The starting design is a nanobody modelled against a DUF6894 domain-containing protein from Nitrobacteraceae.

Target sequence: MQKFFFDMKDGVPHRDKVGIEFKTQSEAIDYCKEIVRHFRDESLRDDQDLEISVVNALGREVHRQFVHRQNDDGD

Starting nanobody: DVQLVESGGGLVQPGGSLRLSCVASGFPIEIAVTGWVRQAPGKGLEWVSEIKLGGNTNYADSVKGRFAISRDNAKNTLYLQMNRLKPEDTAVYYCARGNGPSLRNFYAGQGTQVTVSS

Co-folded model of the target and the binder:
């Protein structure tokens, strides 16, 4: 089991200090995609700059994704 | 610092209502499954309700139709509206955040006491 953290950024970082355990990094990235999908479907926090970042236990960002933009990676 | 701070418990007569609140610190509430568990005197923990990532709510059969879970993401706060309370609802109610895709394993606050008694 590996721990991953799901930070939200809307111009200001909102850190996930608890984390969630997954067997693999791929599962953690899939969880991030699920978060993004639900935000889009529920029209939650429609800030165009809203971003989710997946961070591993070593503090390394292993994935990031804009919630309301197309899936281009980073402005 | 990670905290879940429950409030809103108290003494209420059967048939009454209470609204519990849980203010979360140290994580955005919308990135996790969150919910409520309770522990009646001399009993184990009982799952009560949860909100999943998509906002879908689930309830234990014993509280369906009487309890409503909700959240305010801007305030990072989870709520439990409890209506038509019964003596068997007497318990310490804990706000919970799942350590995975469900509340099977969870991080919980200190709890708030709800007592339903005539």
């Amino acid at each position: 089991m590996q721990k991953f953290f799901f930070d939200m950024k809307d111009g200001v970082p909102h850190r996930d200090k608890v984390g969630i355990e997954f067997k693999t990094q791929s599962e953690a990235i899939d969880y991030c995609k699920e978060i993004v999908r639900h935000f889009r479907d529920e029209s939650l926090r429609d800030d165009q700059d809203l971003e989710i970042s997946v961070v591993n236990a070593l503090g390394r960002e292993v994935h990031r994704q804009f919630v309301h933009r197309q899936n281009d990676d980073g402005d | 610092d990670v905290q879940l701070v429950e409030s809103g418990g108290g003494l209420v007569q059967p048939g009454g209502s209470l609204r519990l609140s849980c203010v979360a610190s140290g994580f955005p509430i919308e990135i996790a499954v969150t919910g409520w568990v309770r522990q009646a005197p001399g009993k184990g923990l009982e799952w009560v309700s949860e909100i999943k990532l998509g906002g879908n709510t689930n309830y234990a059969d014993s509280v369906k139709g009487r309890f409503a879970i909700s959240r305010d993401n801007a305030k990072n706060t989870l709520y439990l509206q409890m209506n038509r309370l019964k003596p068997e609802d007497t318990a310490v109610y804990y706000c919970a955040r799942g350590n995975g895709p469900s509340l099977r394993n969870f991080y919980a606050g200190q709890g708030t006491q709800v007592t339903v008694s005539s």

Residues are numbered sequentially along each chain, not by an antibody scheme. In the binder's CDR1 loop, G26, F27 and P28 lie along the target loop spanning H14 to V18, E30 forms a salt bridge with target R45, and I31 rests against target F6, M8, D16 and I35. Binder L53, in CDR2, leans on a target helix, while framework residues R97 and N99 hydrogen-bond to the target backbone at G19 and E21.

All structures and effects on binding here are computed, not measured. Each variant is made from, and compared with, the best design so far, called the reference.

## Variant 1: position 33

If the binder changes from V to L at position 33, does it lose grip on the target? No, its predicted grip stays about the same. This CDR1 valine only grazes target Y31, so it may have little to lose. The leucine variant cannot be placed reliably, and V33 stays.

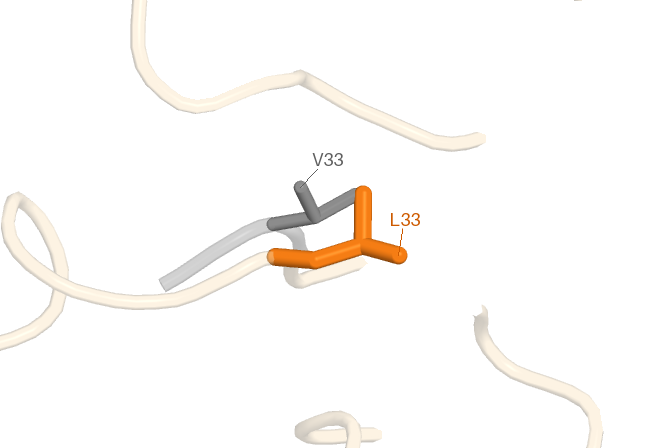
V to L at position 33, with the old side chain gray and the new one orange; target residues, blue in other close-ups, are too distant to appear. Here and below, any dashes link polar atoms that lie close in one sampled model; some don't hold up in repeat predictions, and the text doesn't count them.

## Variant 2: position 31

Is I to R at position 31 enhancing, neutral or detrimental for affinity? Detrimental, by prediction. Binder I31 sits in a largely hydrophobic patch that includes target F6, M8 and I35. The arginine's contacts are uncertain, but a long, charged side chain probably fits that patch poorly. The reference keeps I31.

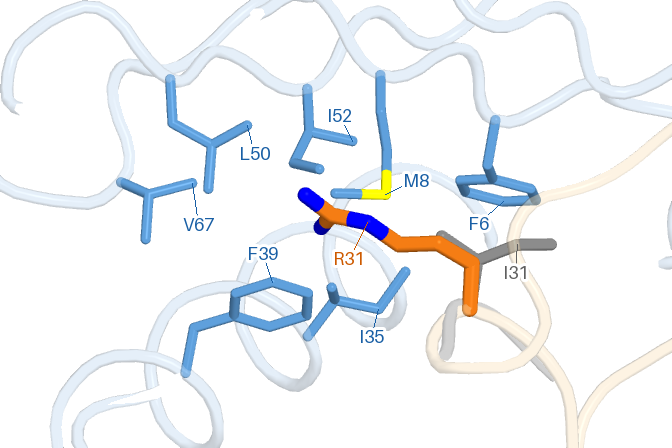
I to R at position 31, overlaid on the earlier design's pose, with target F6, M8, I35 and F39 among the residues shown.

## Variant 3: position 54

With G to P at position 54, does the binder hold on more tightly? Seemingly not; its modelled grip stays similar. Glycine in CDR2 just brushes target H38 and E42. Proline packs against H38 and makes a backbone hydrogen bond to it, but binder L53 loses contact with target E34, which may offset the gain. The change is dropped.

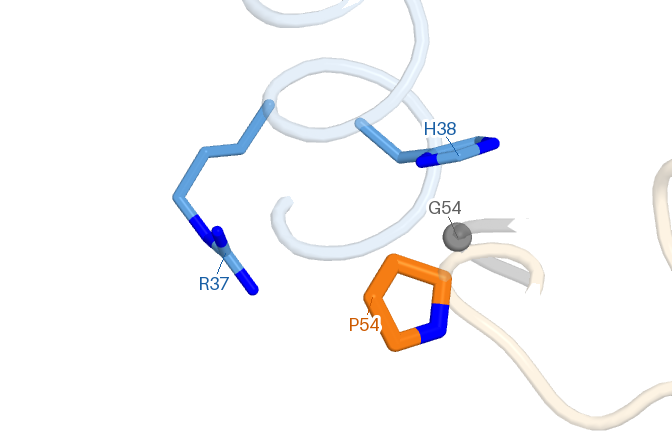
G to P at position 54, beside target R37 and H38.

## Variant 4: position 31

Suppose the change is I to M at position 31. Is that an upgrade for binding? No, a predicted downgrade, and I31 remains. No dependable pose shows whether methionine keeps isoleucine's contacts with target F6, M8 and I35. Since methionine and arginine both fall short, the compact, branched shape of isoleucine may matter as well as its hydrophobicity.

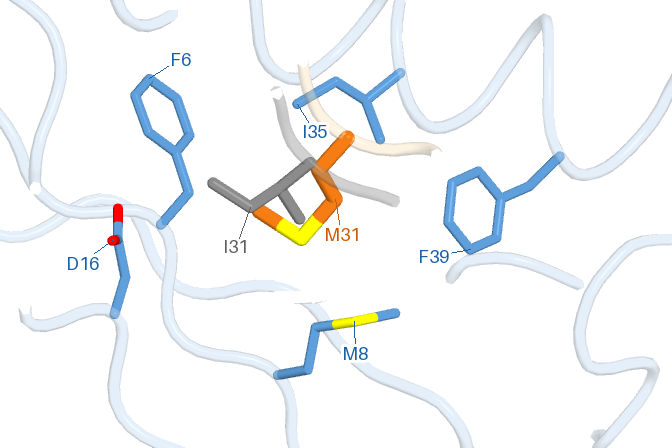
I to M at position 31, among target F6, M8, D16, I35 and F39.

## Variant 5: position 28

Does the binder bind better or worse after P to E at position 28? Neither; binding is expected to be similar. Proline touches target M8, H14 and D16. Glutamate gives up D16 but adds a hydrogen bond to H14 and a salt bridge with target R45. Elsewhere, binder L53 gains a backbone hydrogen bond to target H38, and binder E30 leaves target M8. The new polar bonds may only repay the cost of shedding water, and P28 stays.

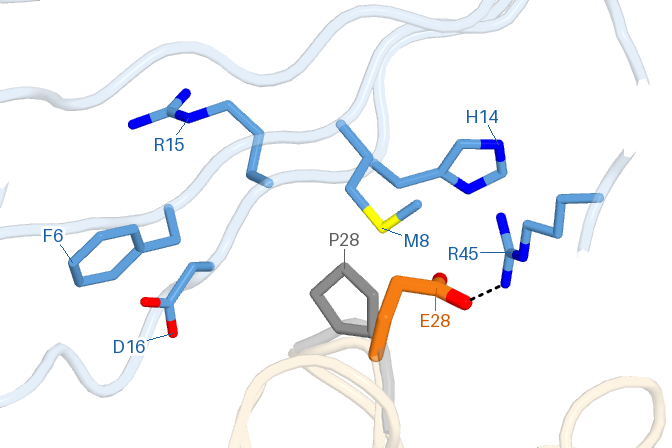
P to E at position 28, near target M8, H14, D16 and R45.

## Variant 6: position 100

Does G to R at position 100 disrupt association with the target? No, association is predicted to improve. This framework glycine scarcely reaches target I20, whereas arginine lies against target M1 and forms a salt bridge with E21 on a target strand. Neighboring binder P101 also settles onto target I20, F22 and Y31. Both the charge pairing and the added packing plausibly help, and R100 joins the reference.

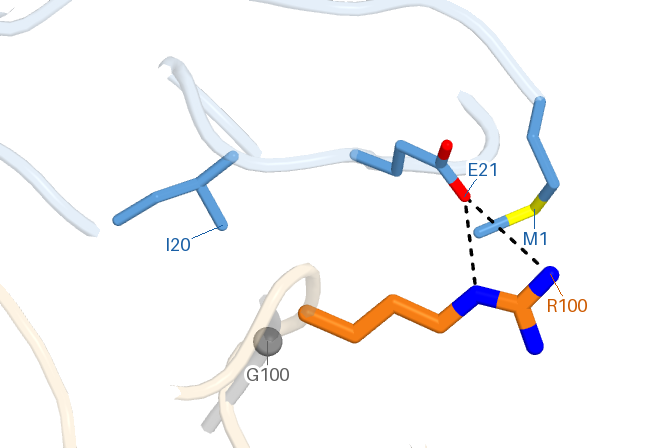
G to R at position 100, with target M1, I20 and E21.

## Variant 7: position 32

If A to Y at position 32 is made, does the binder lose grip? Yes, its computed grip loosens sharply. This CDR1 alanine makes only glancing contact with target I20 and Y31. The tyrosine variant has no reliable pose, though a likely explanation is too little room for a large ring. A32 is retained.

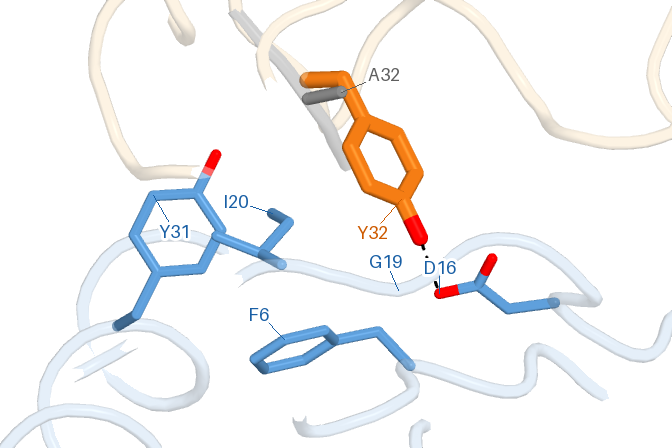
A to Y at position 32, near target F6, D16, G19, I20 and Y31.

## Variant 8: position 54

How does G to T at position 54 rate for affinity: enhancing, neutral or detrimental? Neutral, in the model. Where glycine skims target H38, threonine makes a backbone hydrogen bond to it. As with proline, that bond brings no clear benefit, suggesting a tolerant position at the edge of the interface. G54 stays.

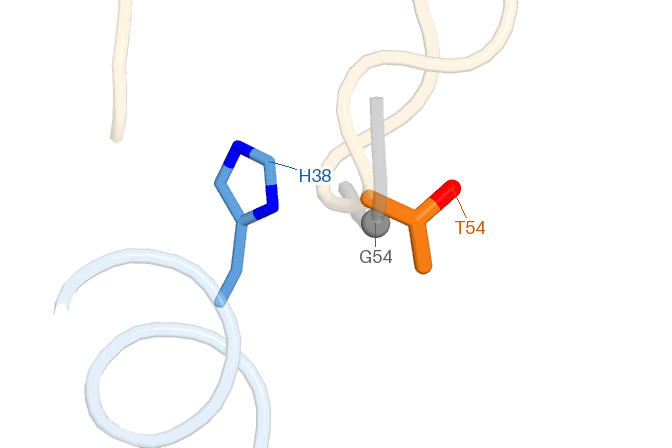
G to T at position 54, beside target H38.

## Variant 9: position 27

Does F to K at position 27 make the binder hold on more tightly? Seemingly not; its predicted grip loosens greatly. The phenylalanine rests on D16 and V18 of the target loop. Lysine could in principle pair with D16, but no trustworthy pose supports that, and losing the broad ring is the likely cost. The change is discarded.

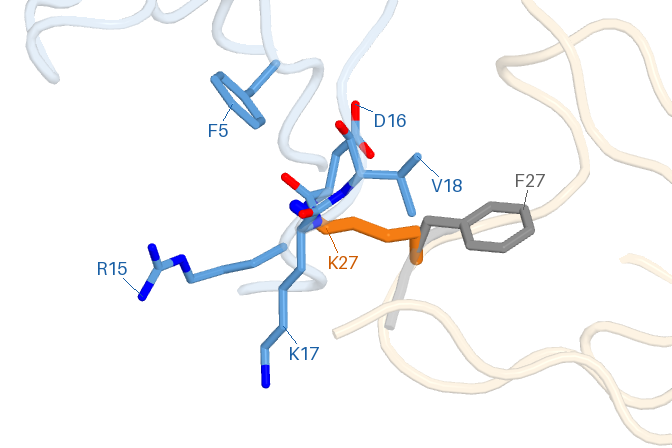
F to K at position 27, overlaid on the earlier design's pose, near target R15, D16, K17 and V18.

## Variant 10: position 27

Suppose the change is F to L at position 27. Does that upgrade binding? No, it is a large predicted downgrade. Leucine is hydrophobic too, so the packing on target D16 and V18 seems to depend on the size or flatness of the ring. Leucine's own contacts remain unresolved, and the reference keeps F27.

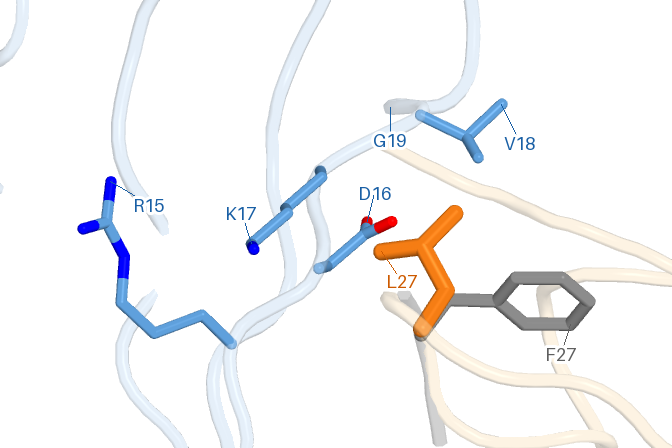
F to L at position 27, overlaid on the earlier design's pose, alongside target R15 through G19.

## Variant 11: position 32

Is binding better or worse after A to F at position 32? Worse, according to the prediction. Alanine's faint contact with target I20 and Y31 gives way to an uncertain arrangement. Phenylalanine lacks tyrosine's hydroxyl and still loses ground, which points to bulk as a shared problem. A32 stays.

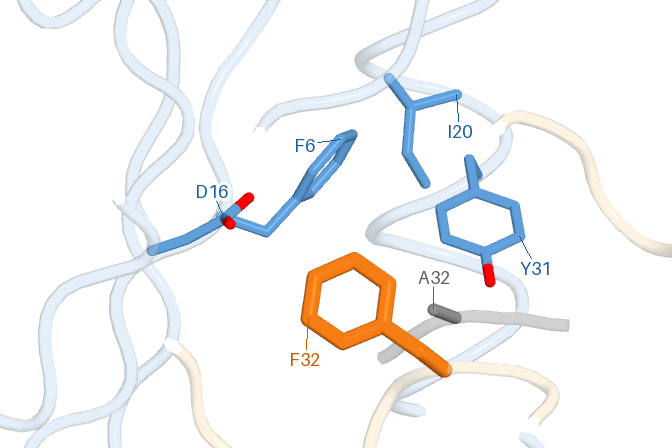
A to F at position 32, with target F6, D16, I20 and Y31.

## Variant 12: position 53

Does L to R at position 53 disrupt the binder's association with the target? Yes, modelled association is severely disrupted. Leucine lies against Y31, E34 and I35 on the target helix. The arginine variant cannot be positioned with confidence, but any attraction to E34 apparently fails to replace that nonpolar packing. L53 is kept.

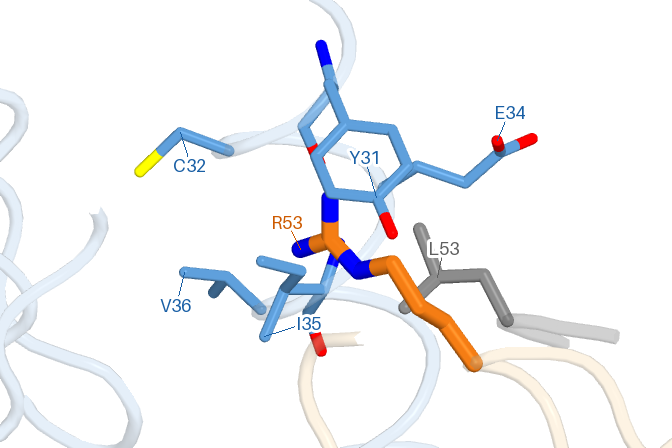
L to R at position 53, overlaid on the earlier design's pose, near target Y31, E34 and I35.

## Variant 13: position 26

With G to Q at position 26, does the binder lose grip? No, its predicted grip tightens. Glycine meets target K17 through a hydrogen bond between the backbones. Glutamine preserves that bond and also packs against K17, which appears to outweigh binder V2 losing touch with target K17 and V18. Q26 is carried forward with R100.

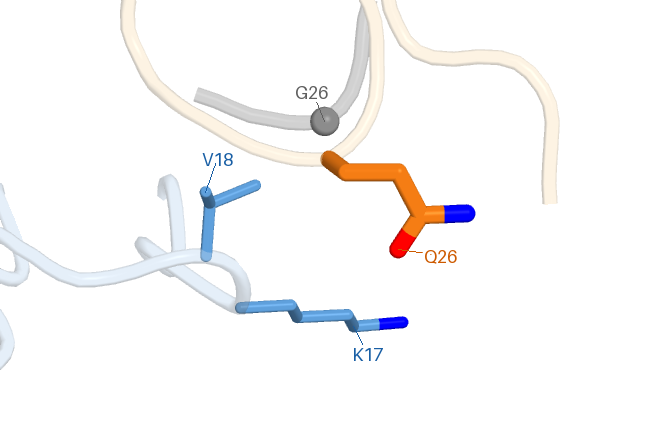
G to Q at position 26, beside target K17 and V18.

## Variant 14: position 28

Is the effect of P to I at position 28 enhancing, neutral or detrimental? Strongly enhancing for computed affinity. Proline contacts target M8, H14 and D16, while isoleucine keeps only M8. Binder F27 loses target D16, binder E30 and I31 lose target M8, and E30 comes near the like-charged target E42.

These contacts do not explain the gain. Isoleucine may fit M8 better, or removing proline may let CDR1 relax. I28 enters the reference.

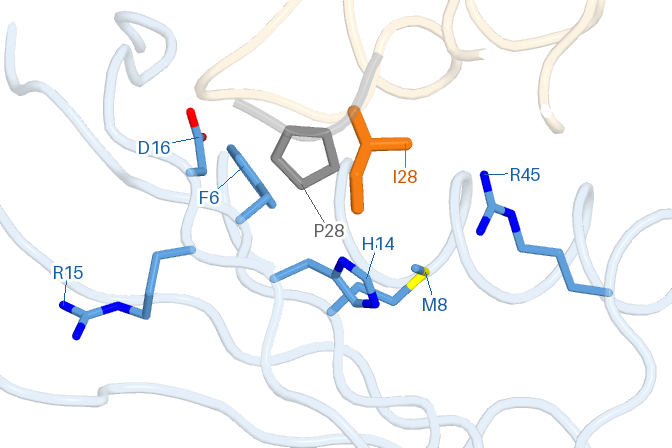
P to I at position 28, near target M8, H14, D16 and R45.

## Variant 15: position 27

Does the variant with F to D at position 27 hold the target more tightly? Seemingly not; its modelled grip is far looser. Phenylalanine covers target V18, but aspartate finds no lasting contact. Binder V2 and Y107 now meet V18 as binder Q3 leaves it, and binder Q26 loses its backbone bond to target K17. Binder E30 moves away from target E42, yet that relief seems minor beside the lost ring and bond. F27 remains.

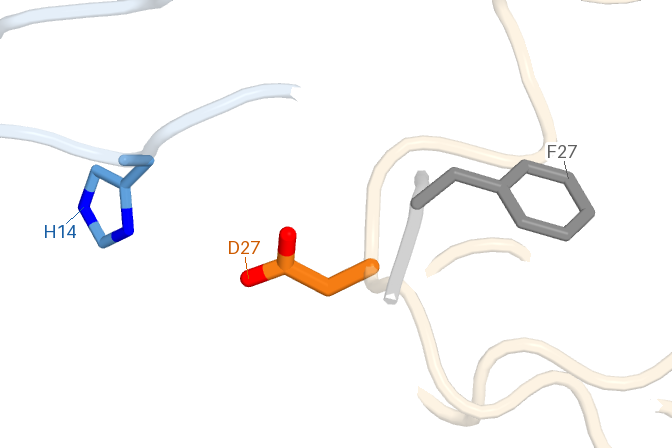
F to D at position 27, with the old binder overlaid on the new pose and target H14 shown.

## Variant 16: position 28

Suppose the binder takes I to W at position 28. Is that an upgrade? No, a steep downgrade in predicted binding. Tryptophan keeps isoleucine's contact with target M8 and also reaches target H14 and R45. Binder I31 gains packing on target D16, binder N73 makes a backbone hydrogen bond to R45, and binder E30 draws away from target E42. These apparent gains leave the result unexplained, though the large ring may strain the fit. I28 stays.

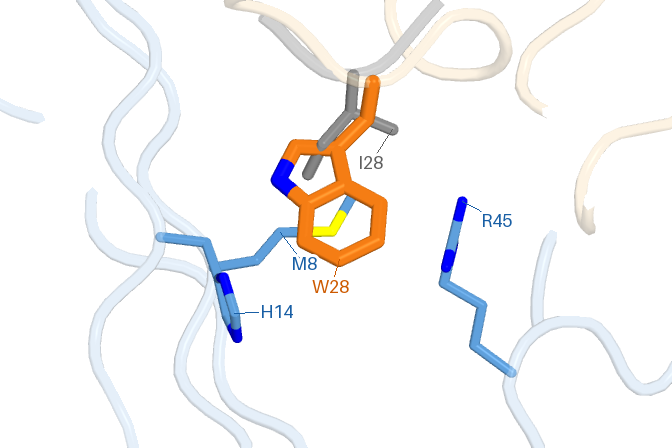
I to W at position 28, with target M8, H14 and R45.

## Variant 17: position 32

After A to L at position 32, does the binder bind better or worse? Much worse, the model indicates. Alanine hardly meets target I20 and Y31. Leucine does pack on I20, but binder R97 loses its hydrogen bond to the backbone of target G19. Together with the aromatic variants, this suggests that extra bulk here unsettles the surrounding interface. A32 is kept.

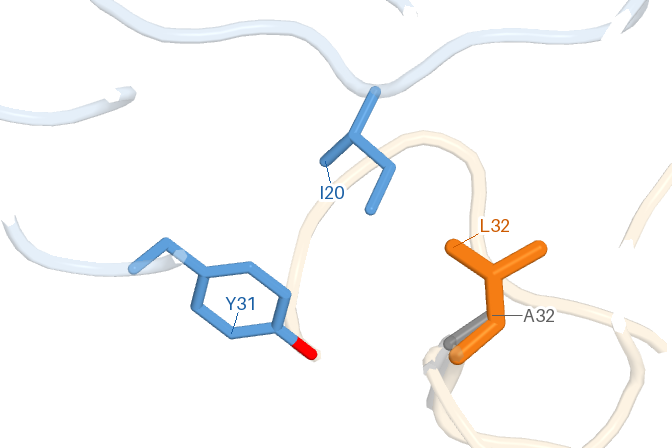
A to L at position 32, beside target I20 and Y31.

## The final design and what the target favors

The best design combines G to Q at position 26, P to I at position 28 and G to R at position 100. It is predicted to bind far better than the start, and its interface is modelled with moderate confidence.

Final nanobody: DVQLVESGGGLVQPGGSLRLSCVASQFIIEIAVTGWVRQAPGKGLEWVSEIKLGGNTNYADSVKGRFAISRDNAKNTLYLQMNRLKPEDTAVYYCARGNRPSLRNFYAGQGTQVTVSS

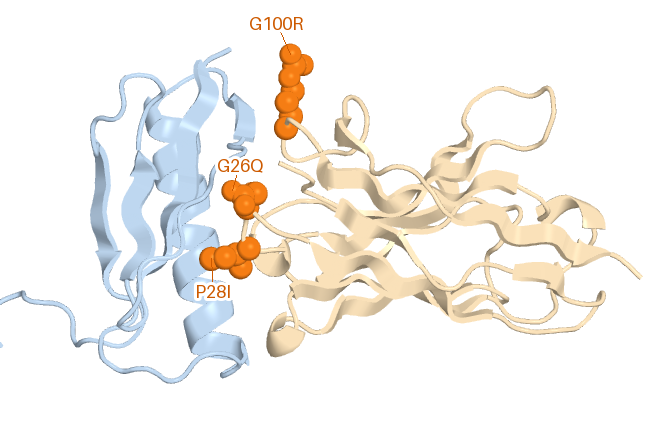
The whole final complex, with the target pale blue, the binder pale orange and the side chains that differ from the start as orange spheres.

The predictions favor a binder with closely fitted hydrophobic side chains: an aromatic F27 on target V18, a branched I28 on target M8, I31 against target F6 and I35, and L53 along the helix bearing target Y31, E34, I35 and H38.

Around these, they favor polar side chains that also pack. Binder Q26 lies against target K17 while keeping its backbone bond, and binder R100 pairs with target E21 as its neighbor P101 covers target I20, F22 and Y31. The hydrogen bonds from binder R97 and N99 to the target backbone persist, as does the salt bridge from binder E30 to target R45, though no variant tests them directly.

Binder position 32 is best left small, while positions 33 and 54 tolerate the changes tried without benefit. The predictions argue against charge at 27, 31 or 53, against tryptophan at 28, and even against mild substitutions such as leucine at 27 or methionine at 31. On this target, a side chain of suitable shape appears to count for more than added contacts.